Researcher: The target is the NIF system FeS cluster assembly NifU C-terminal domain-containing protein from Actinomycetota.

Target sequence: MRTQVEETIEVIRPALQADGGDIILREVDETTGIVSVTLTGACGTCPASDQTLKAGIERIMRDRIDGITEVIAV

Starting antibody Fv, with heavy (HC) and light (LC) chains each numbered sequentially: VH: QVQLVQSGAEVKKPGSSVKVSCKASGGDFDIDIFSWVRQAPGQGLEWMGGINGFLLTTNYAQKFQGRVTITADESTSTAYMELSSLRSEDTAVYYCARTVGHSTDGSSVTVWGQGTMVTVSS VL: QSVLTQPPSVSGAPGQRVTISCTGGNSNIGAGPGVHWYQQLPGAAPKLLIYGNNKRPSGVPDRFSGSQSGTSASLAITGLQADDEADYYCQSDLHRLAIWFFGGGTQLTVL

The two are predicted to dock like this:
Amino acid sequence: MRTQVEETIEVIRPALQADGGDIILREVDETTGIVSVTLTGACGTCPASDQTLKAGIERIMRDRIDGITEVIAV
Amino acid sequence: QVQLVQSGAEVKKPGSSVKVSCKASGGDFDIDIFSWVRQAPGQGLEWMGGINGFLLTTNYAQKFQGRVTITADESTSTAYMELSSLRSEDTAVYYCARTVGHSTDGSSVTVWGQGTMVTVSS
Amino acid sequence: QSVLTQPPSVSGAPGQRVTISCTGGNSNIGAGPGVHWYQQLPGAAPKLLIYGNNKRPSGVPDRFSGSQSGTSASLAITGLQADDEADYYCQSDLHRLAIWFFGGGTQLTVL
């Protein structure tokens, strides 16, 4: 699970960087399927951060990785 | 390698609709941005609208609002642009373009389809 | 009705340097990640020439260069060649929104 999460983050990272942001993986809980990330730069503090997190990152991870249930910002 | 192949040329009557397809290969379809641009004979490039596949947002140029629909089908890796209520002024080459995250410096790279000629004859 | 302003035409002799300007504002060039430039040869689709103000894709020679200052951008072509004769477009974008802004295009003639 963690390797797939890391690979998926590297696929997503350029889209975040194009918006002036970035992503740091903090934790993958393989029991719950919860992934903890930190969004930095323009993506971390703006009103659109929930859309980036839920519509973008979480959606893509759940589509590509079995067992992922949620992605949270910490 | 990222590539875009568009559907073939079409001849349409005024008042009808056209739907142009843009088949994408390579890259990550569900993350990329698809943009539609047209060029009337002897004219410049005109942006019609785009879809952000990552954020699931779509925006249209005001000139085309209400006549254009841009969609994406991930299962076939195909983007679509449909233009309704066609007029002779809509005669143009229609391009799709795909914006991919390319560089570690946060920049984006855009790849263009070959274009689709749409002729609207009265 | 281009959003970004370019000169309609420029010309130069072989071996010379030309520049093409692109003028916008705070809501387009000033709000985006940078200015992109396209070359369009007759009968062809636009080809990416410069991205992110000053970066060249693989295969684009270093005699093509770009810059941005404030809400304006410039494309420079040195060592002008006959096959540089084409239309050139500047573009800015609001990446998150999938919104593009084009210049009106500049016809480059090589004399």
């Amino acid at each position: 699970m963690r390797t797939q999460v890391e690979e998926t983050i590297e696929v997503i990272r350029p889209a975040l960087q194009a918006d002036g942001g970035d992503i740091i993986l903090r934790e993958v809980d393989e029991t719950t399927g919860i992934v903890s990330v930190t969004l930095t730069g323009a993506c971390g503090t703006c009103p659109a951060s929930d859309q980036t997190l839920k519509a973008g990152i979480e959606r893509i991870m759940r589509d590509r990785i079995d067992g992922i249930t949620e992605v949270i910002a910490v | 390698q990222v590539q875009l192949v568009q559907s073939g040329a079409e001849v349409k009557k005024p008042g009808s609709s056209v739907k142009v397809s843009c088949k994408a290969s390579g890259g990550d379809f569900d993350i990329d941005i698809f943009s539609w641009v047209r060029q009337a004979p002897g004219q410049g490039l005109e942006w019609m609208g785009g879809i952000n596949g990552f954020l699931l947002t779509t925006n249209y140029a005001q000139k085309f609002q209400g006549r254009v629909t841009i969609t994406a089908d991930e299962s076939t890796s195909t983007a679509y642009m449909e233009l309704s209520s066609l007029r002779s002024e809509d005669t143009a080459v229609y391009y799709c373009a795909r914006t991919v995250g390319h560089s570690t410096d946060g920049s984006s790279v855009t790849v263009w389809g070959q274009g689709t000629m749409v002729t609207v004859s009265s | 009705q281009s959003v970004l302003t370019q000169p309609p035409s420029v010309s130069g002799a072989p071996g010379q340097r030309v520049t093409i300007s692109c003028t916008g504002g705070n809501s387009n060039i000033g709000a985006g990640p940078g200015v992109h430039w396209y070359q369009q040869l007759p009968g062809a689709a636009p080809k990416l020439l410069i991205y992110g103000n000053n970066k060249r894709p693989s295969g684009v020679p270093d005699r093509f260069s770009g810059s941005q200052s404030g809400t304006s951008a410039s494309l420079a072509i040195t060592g002008l060649q006959a096959d540089d004769e084409a239309d050139y477009y500047c573009q800015s974008d609001l990446h998150r929104l999938a919104i593009w802004f084009f210049g009106g295009g500049t016809q480059l003639t090589v004399l």

Modeller: Every structure and outcome here is a computed prediction, with no experimental confirmation.

Researcher: The first variant changes HC aspartate 30 to valine and LC proline 33 to tyrosine. Asp30, in CDR-H1, touches target Ile60 and forms a salt bridge with Arg64; Pro33 has no steady target contact. What would you expect?

Modeller: Expect roughly unchanged binding. Val30 keeps Ile60 but loses the salt bridge, and Tyr33 makes no lasting contact. Small gains elsewhere may compensate. The starting sequence remains the working design.

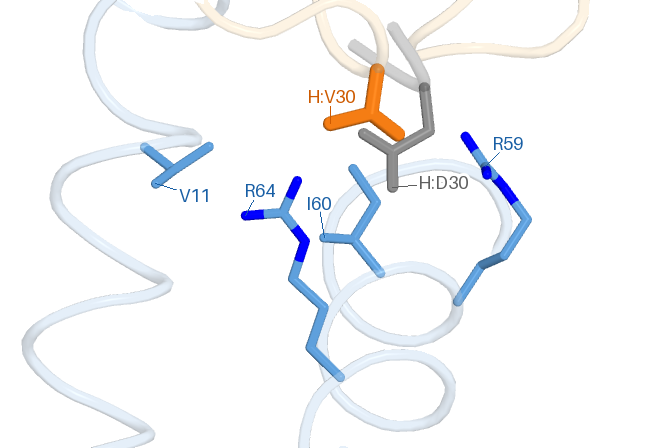
HC aspartate 30 to valine, old side chain gray and new orange, with target Val11, Arg59, Ile60 and Arg64 in blue. Throughout, dashed lines are the polar contacts of just the one model drawn; the discussion ignores those that don't recur across predictions.

Researcher: LC Arg96, in CDR-L3, pairs with target Asp19 and hydrogen-bonds to Thr52. Is binding gained or reduced with arginine 96 to tyrosine?

Modeller: Reduced, in the prediction. Tyrosine reaches target Leu16, Cys46, Ala48 and Leu53 and makes a backbone hydrogen bond with Asp19, but this apparently cannot replace the charge pairing.

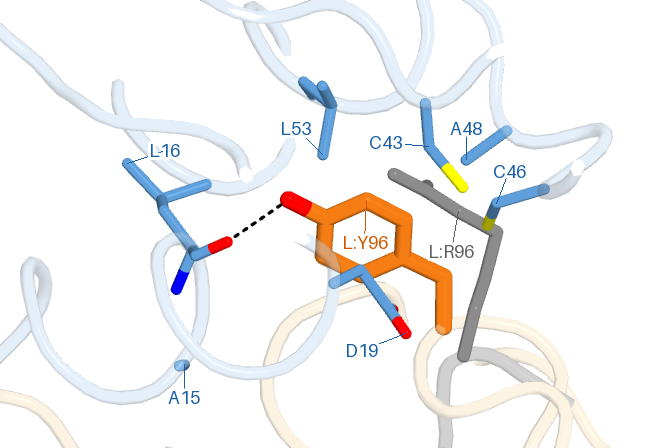
LC arginine 96 to tyrosine, with target Leu16, Asp19, Cys46, Ala48 and Leu53.

Researcher: HC Phe54, in CDR-H2, nestles among target Ile12, Ala15, Leu16, Thr52, Gly56, Ile57 and Ile60. After HC phenylalanine 54 to isoleucine plus LC proline 33 to leucine, does the antibody bind more or less avidly?

Modeller: Less avidly, the prediction suggests, and its placement becomes uncertain. Losing the ring from that hydrophobic patch is a plausible cause, but the two changes cannot be separated.

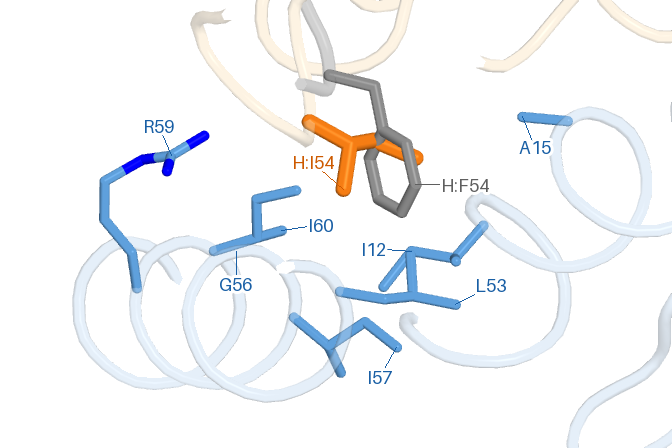
HC phenylalanine 54 to isoleucine, with target Ile12, Ala15, Gly56, Ile57 and Ile60.

Researcher: Neighbouring HC Leu55 rests against target Gln51, with a backbone hydrogen bond too. What would you expect from leucine 55 to tyrosine?

Modeller: Expect weaker binding, likely. No reliable arrangement emerges, so I can only guess that the ring is too bulky here.

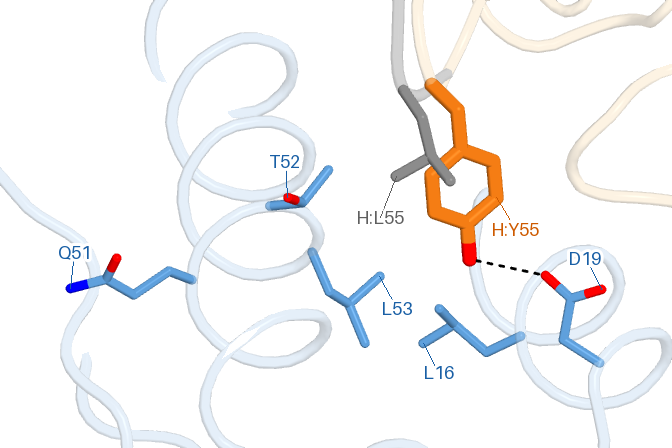
HC leucine 55 to tyrosine, with target Gln51, Thr52 and Leu53.

Researcher: HC Ile31, in CDR-H1, contacts target Val11, Ile12 and Ile60. Is binding gained or reduced with isoleucine 31 to leucine?

Modeller: Gained, as modelled, and this becomes the working design. Leucine meets the same residues, while target Thr52 trades HC Phe54 for HC Leu55. Branching farther from the backbone may suit this hydrophobic helical surface better.

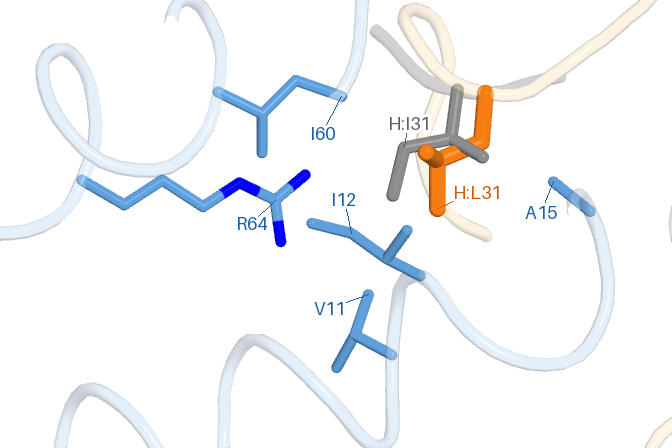
HC isoleucine 31 to leucine, with target Val11, Ile12 and Ile60.

Researcher: HC Phe54 still covers its hydrophobic patch, its backbone bonded to target Arg59. After phenylalanine 54 to leucine alone, is binding more or less avid?

Modeller: Less avid, by prediction. Leucine keeps the backbone bond, but touches only target Leu53 and Gly56, giving up Ile12, Ala15, Leu16, Ile57 and Ile60. The patch seems to need the ring's breadth.

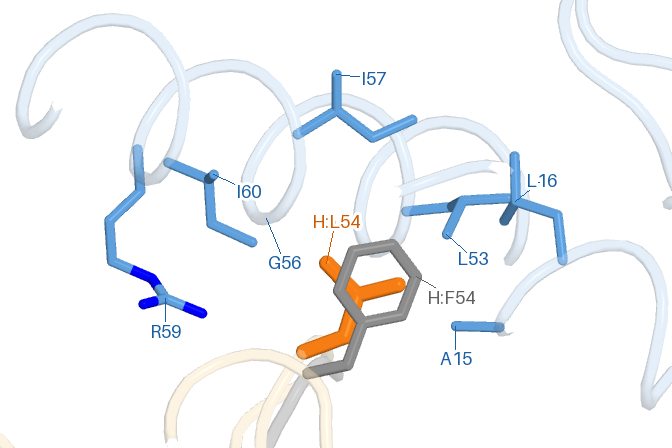
HC phenylalanine 54 to leucine, with target Ala15, Leu16, Leu53, Gly56 and Ile60.

Researcher: HC Leu55 now touches target Thr52 as well as Gln51. What would you expect from leucine 55 to tyrosine in this background?

Modeller: Expect much weaker binding. The complex is again poorly defined, consistent with too little room for a ring.

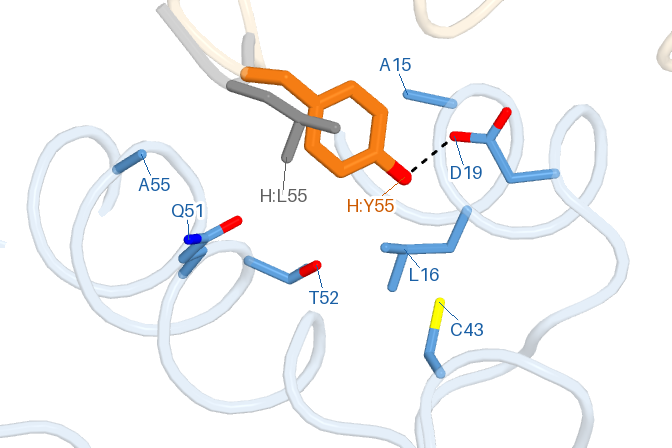
HC leucine 55 to tyrosine, with target Gln51, Thr52 and Ala55.

Researcher: HC Asp30 still meets target Ile60 and Arg64. Is binding gained or reduced with aspartate 30 to valine by itself?

Modeller: Greatly reduced, in the prediction, with no dependable placement. Losing the salt bridge may matter, but valine was tolerated alongside HC Ile31 and LC Tyr33, so the cost seems to depend on context.

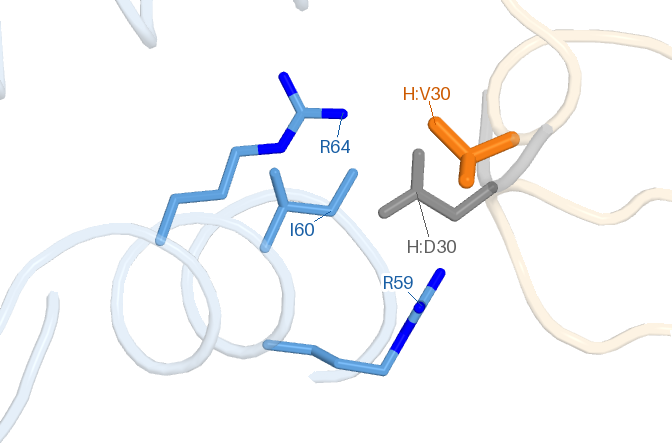
HC aspartate 30 to valine, with target Arg59, Ile60 and Arg64.

Researcher: HC Asp28 also pairs with target Arg64, and HC Leu31 lies against Val11, Ile12 and Ile60. After aspartate 28 to glycine plus leucine 31 to phenylalanine, is binding more or less avid?

Modeller: Far less avid, as computed, and the docking is uncertain. The lost charge, a floppier loop or crowding by the ring could each contribute.

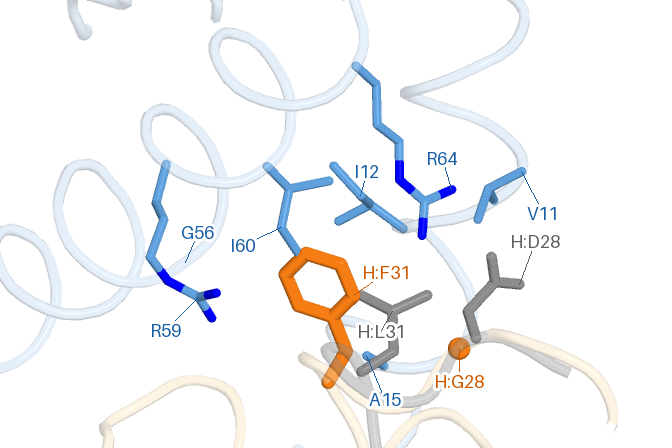
HC aspartate 28 to glycine and leucine 31 to phenylalanine, laid onto the working design's pose, with target Val11, Ile12, Ile60 and Arg64.

Researcher: What would you expect from HC leucine 55 to glutamate, at its spot against target Gln51 and Thr52?

Modeller: Expect weaker binding, likely. Glutamate hydrogen-bonds to target Thr52 and the Leu53 backbone, but the Gln51 contacts go, as does the salt bridge from LC Arg96 to target Asp19. The added charge may disturb that nearby pair.

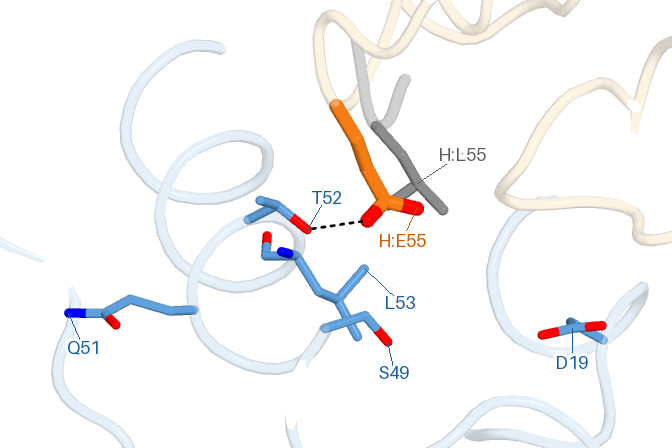
HC leucine 55 to glutamate, with target Asp19, Gln51, Thr52 and Leu53.

Researcher: HC Asp30 contacts target Ile60 and Arg64, and HC Gly53, in CDR-H2, bonds through its backbone to target Arg59. Is binding gained or reduced with aspartate 30 to glutamate plus glycine 53 to leucine?

Modeller: Gained, by prediction, so both enter the working design. Each keeps its partners. Glutamate may reach Arg64 more comfortably, or leucine may stiffen the loop, but neither can be credited alone.

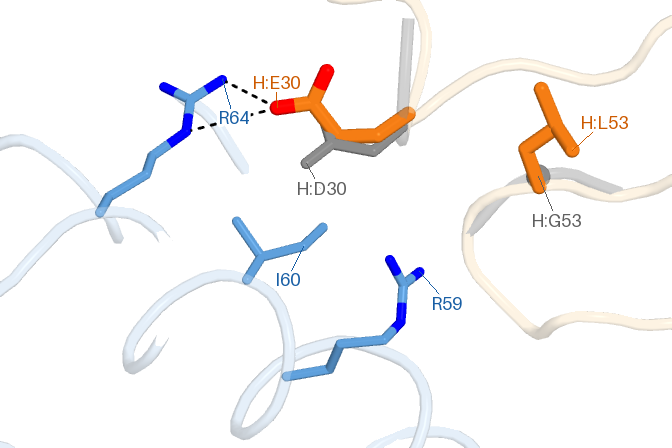
HC aspartate 30 to glutamate and glycine 53 to leucine, with target Arg59, Ile60 and Arg64.

Researcher: HC Gly101, in CDR-H3, only grazes target Pro14 and Ala18. After glycine 101 to tyrosine, is binding more or less avid?

Modeller: Apparently neither; predicted binding looks unchanged. Tyrosine settles against target Pro14, Ala15 and Ala18, while LC His95 leaves Ala18 and hydrogen-bonds to Asp19. That looks like an even trade, and Gly101 stays.

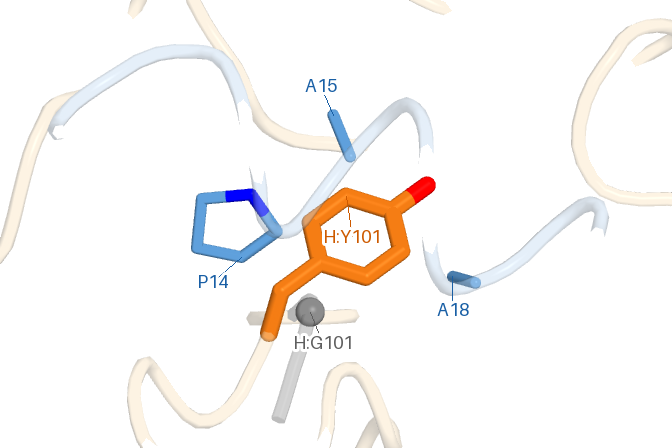
HC glycine 101 to tyrosine, with target Pro14, Ala15 and Ala18.

Researcher: Next door, HC His102 just brushes target Pro14. What would you expect from histidine 102 to asparagine?

Modeller: Expect stronger binding, probably, and it joins the working design. Asparagine is just as marginal to Pro14, so the contacts don't explain the gain.

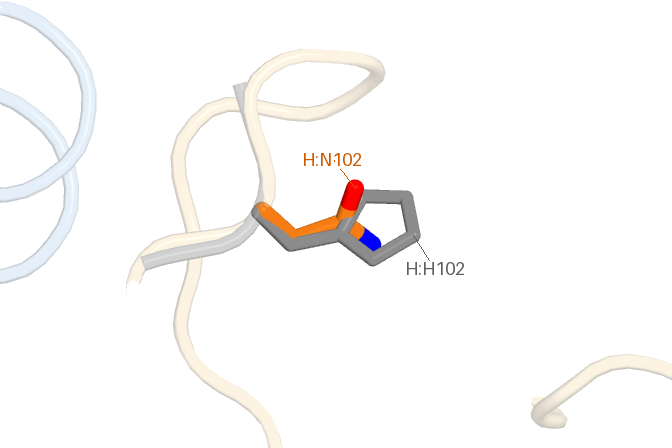
HC histidine 102 to asparagine, with no target residue close enough to draw.

Researcher: With HC Asn102 in place, Gly101 still skims target Pro14 and Ala18. Is binding gained or reduced with glycine 101 to tyrosine?

Modeller: Reduced, as modelled. Tyrosine makes the same contacts as before, but now HC Ser103 loses target Pro14, LC His95 loses Ala18 and Asp19, and HC Glu30 nears the like-charged target Asp63. The ring seems to displace neighbours, at greater cost in this background.

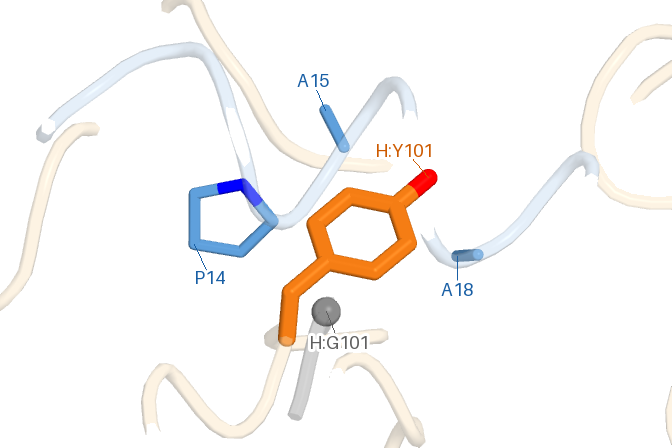
HC glycine 101 to tyrosine, with target Pro14, Ala15 and Ala18.

Researcher: HC Glu30 pairs with target Arg64, and LC Arg96 with target Asp19. After HC glutamate 30 to aspartate plus LC arginine 96 to tyrosine, is binding more or less avid?

Modeller: Far less avid, the prediction says. Asp30 keeps its salt bridge. Tyr96 touches target Asp19 and Cys46 without charge pairing, and HC Leu55 and Thr57 lose target Gln51. Tyrosine's earlier setback makes it a suspect, though the shorter acid may contribute.

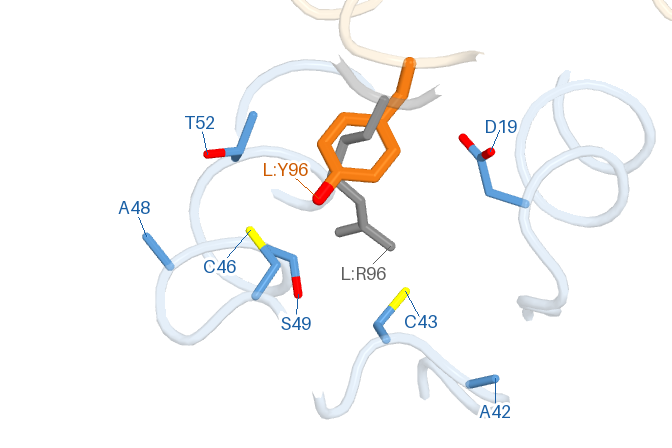
LC arginine 96 to tyrosine, with target Asp19, Cys46 and Thr52.

Researcher: Which design comes out best overall?

Modeller: The one carrying HC Glu30, Leu31, Leu53 and Asn102, with LC unchanged. It is predicted to bind far better than the start, with a confidently modelled interface.

Final sequence: VH: QVQLVQSGAEVKKPGSSVKVSCKASGGDFELDIFSWVRQAPGQGLEWMGGINLFLLTTNYAQKFQGRVTITADESTSTAYMELSSLRSEDTAVYYCARTVGNSTDGSSVTVWGQGTMVTVSS VL: QSVLTQPPSVSGAPGQRVTISCTGGNSNIGAGPGVHWYQQLPGAAPKLLIYGNNKRPSGVPDRFSGSQSGTSASLAITGLQADDEADYYCQSDLHRLAIWFFGGGTQLTVL

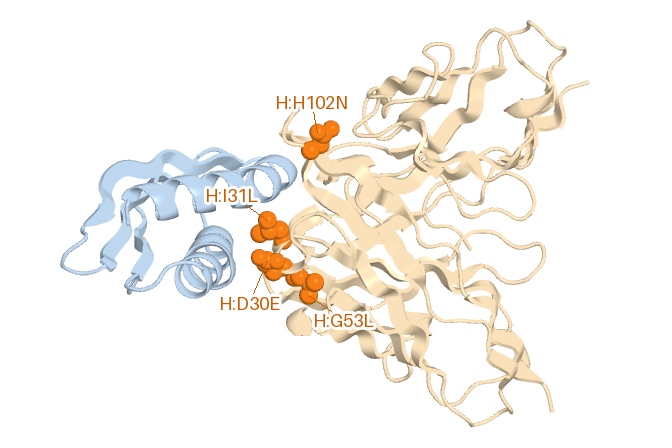
The whole final complex, target pale blue and antibody pale orange, with changed side chains as orange spheres.

Researcher: What does this target want from a binder?

Modeller: The predictions favor hydrophobic side chains fitted to its helices: leucine at HC 31 against target Val11, Ile12 and Ile60, phenylalanine at HC 54 reaching Ala15 and Leu16, and leucine at HC 55 against Gln51 and Thr52. Around these, they favor acids at HC 28 and 30 for target Arg64, and arginine at LC 96 for target Asp19. Glutamate at HC 30 is favored together with leucine at HC 53, and asparagine at HC 102 helps for unclear reasons.

They disfavor shrinking HC Phe54, putting tyrosine or glutamate at HC 55, and giving up the salt bridges. Tyrosine at HC 101 or LC 96 adds contacts with no predicted benefit, so extra contact is worth little here when it displaces existing interactions.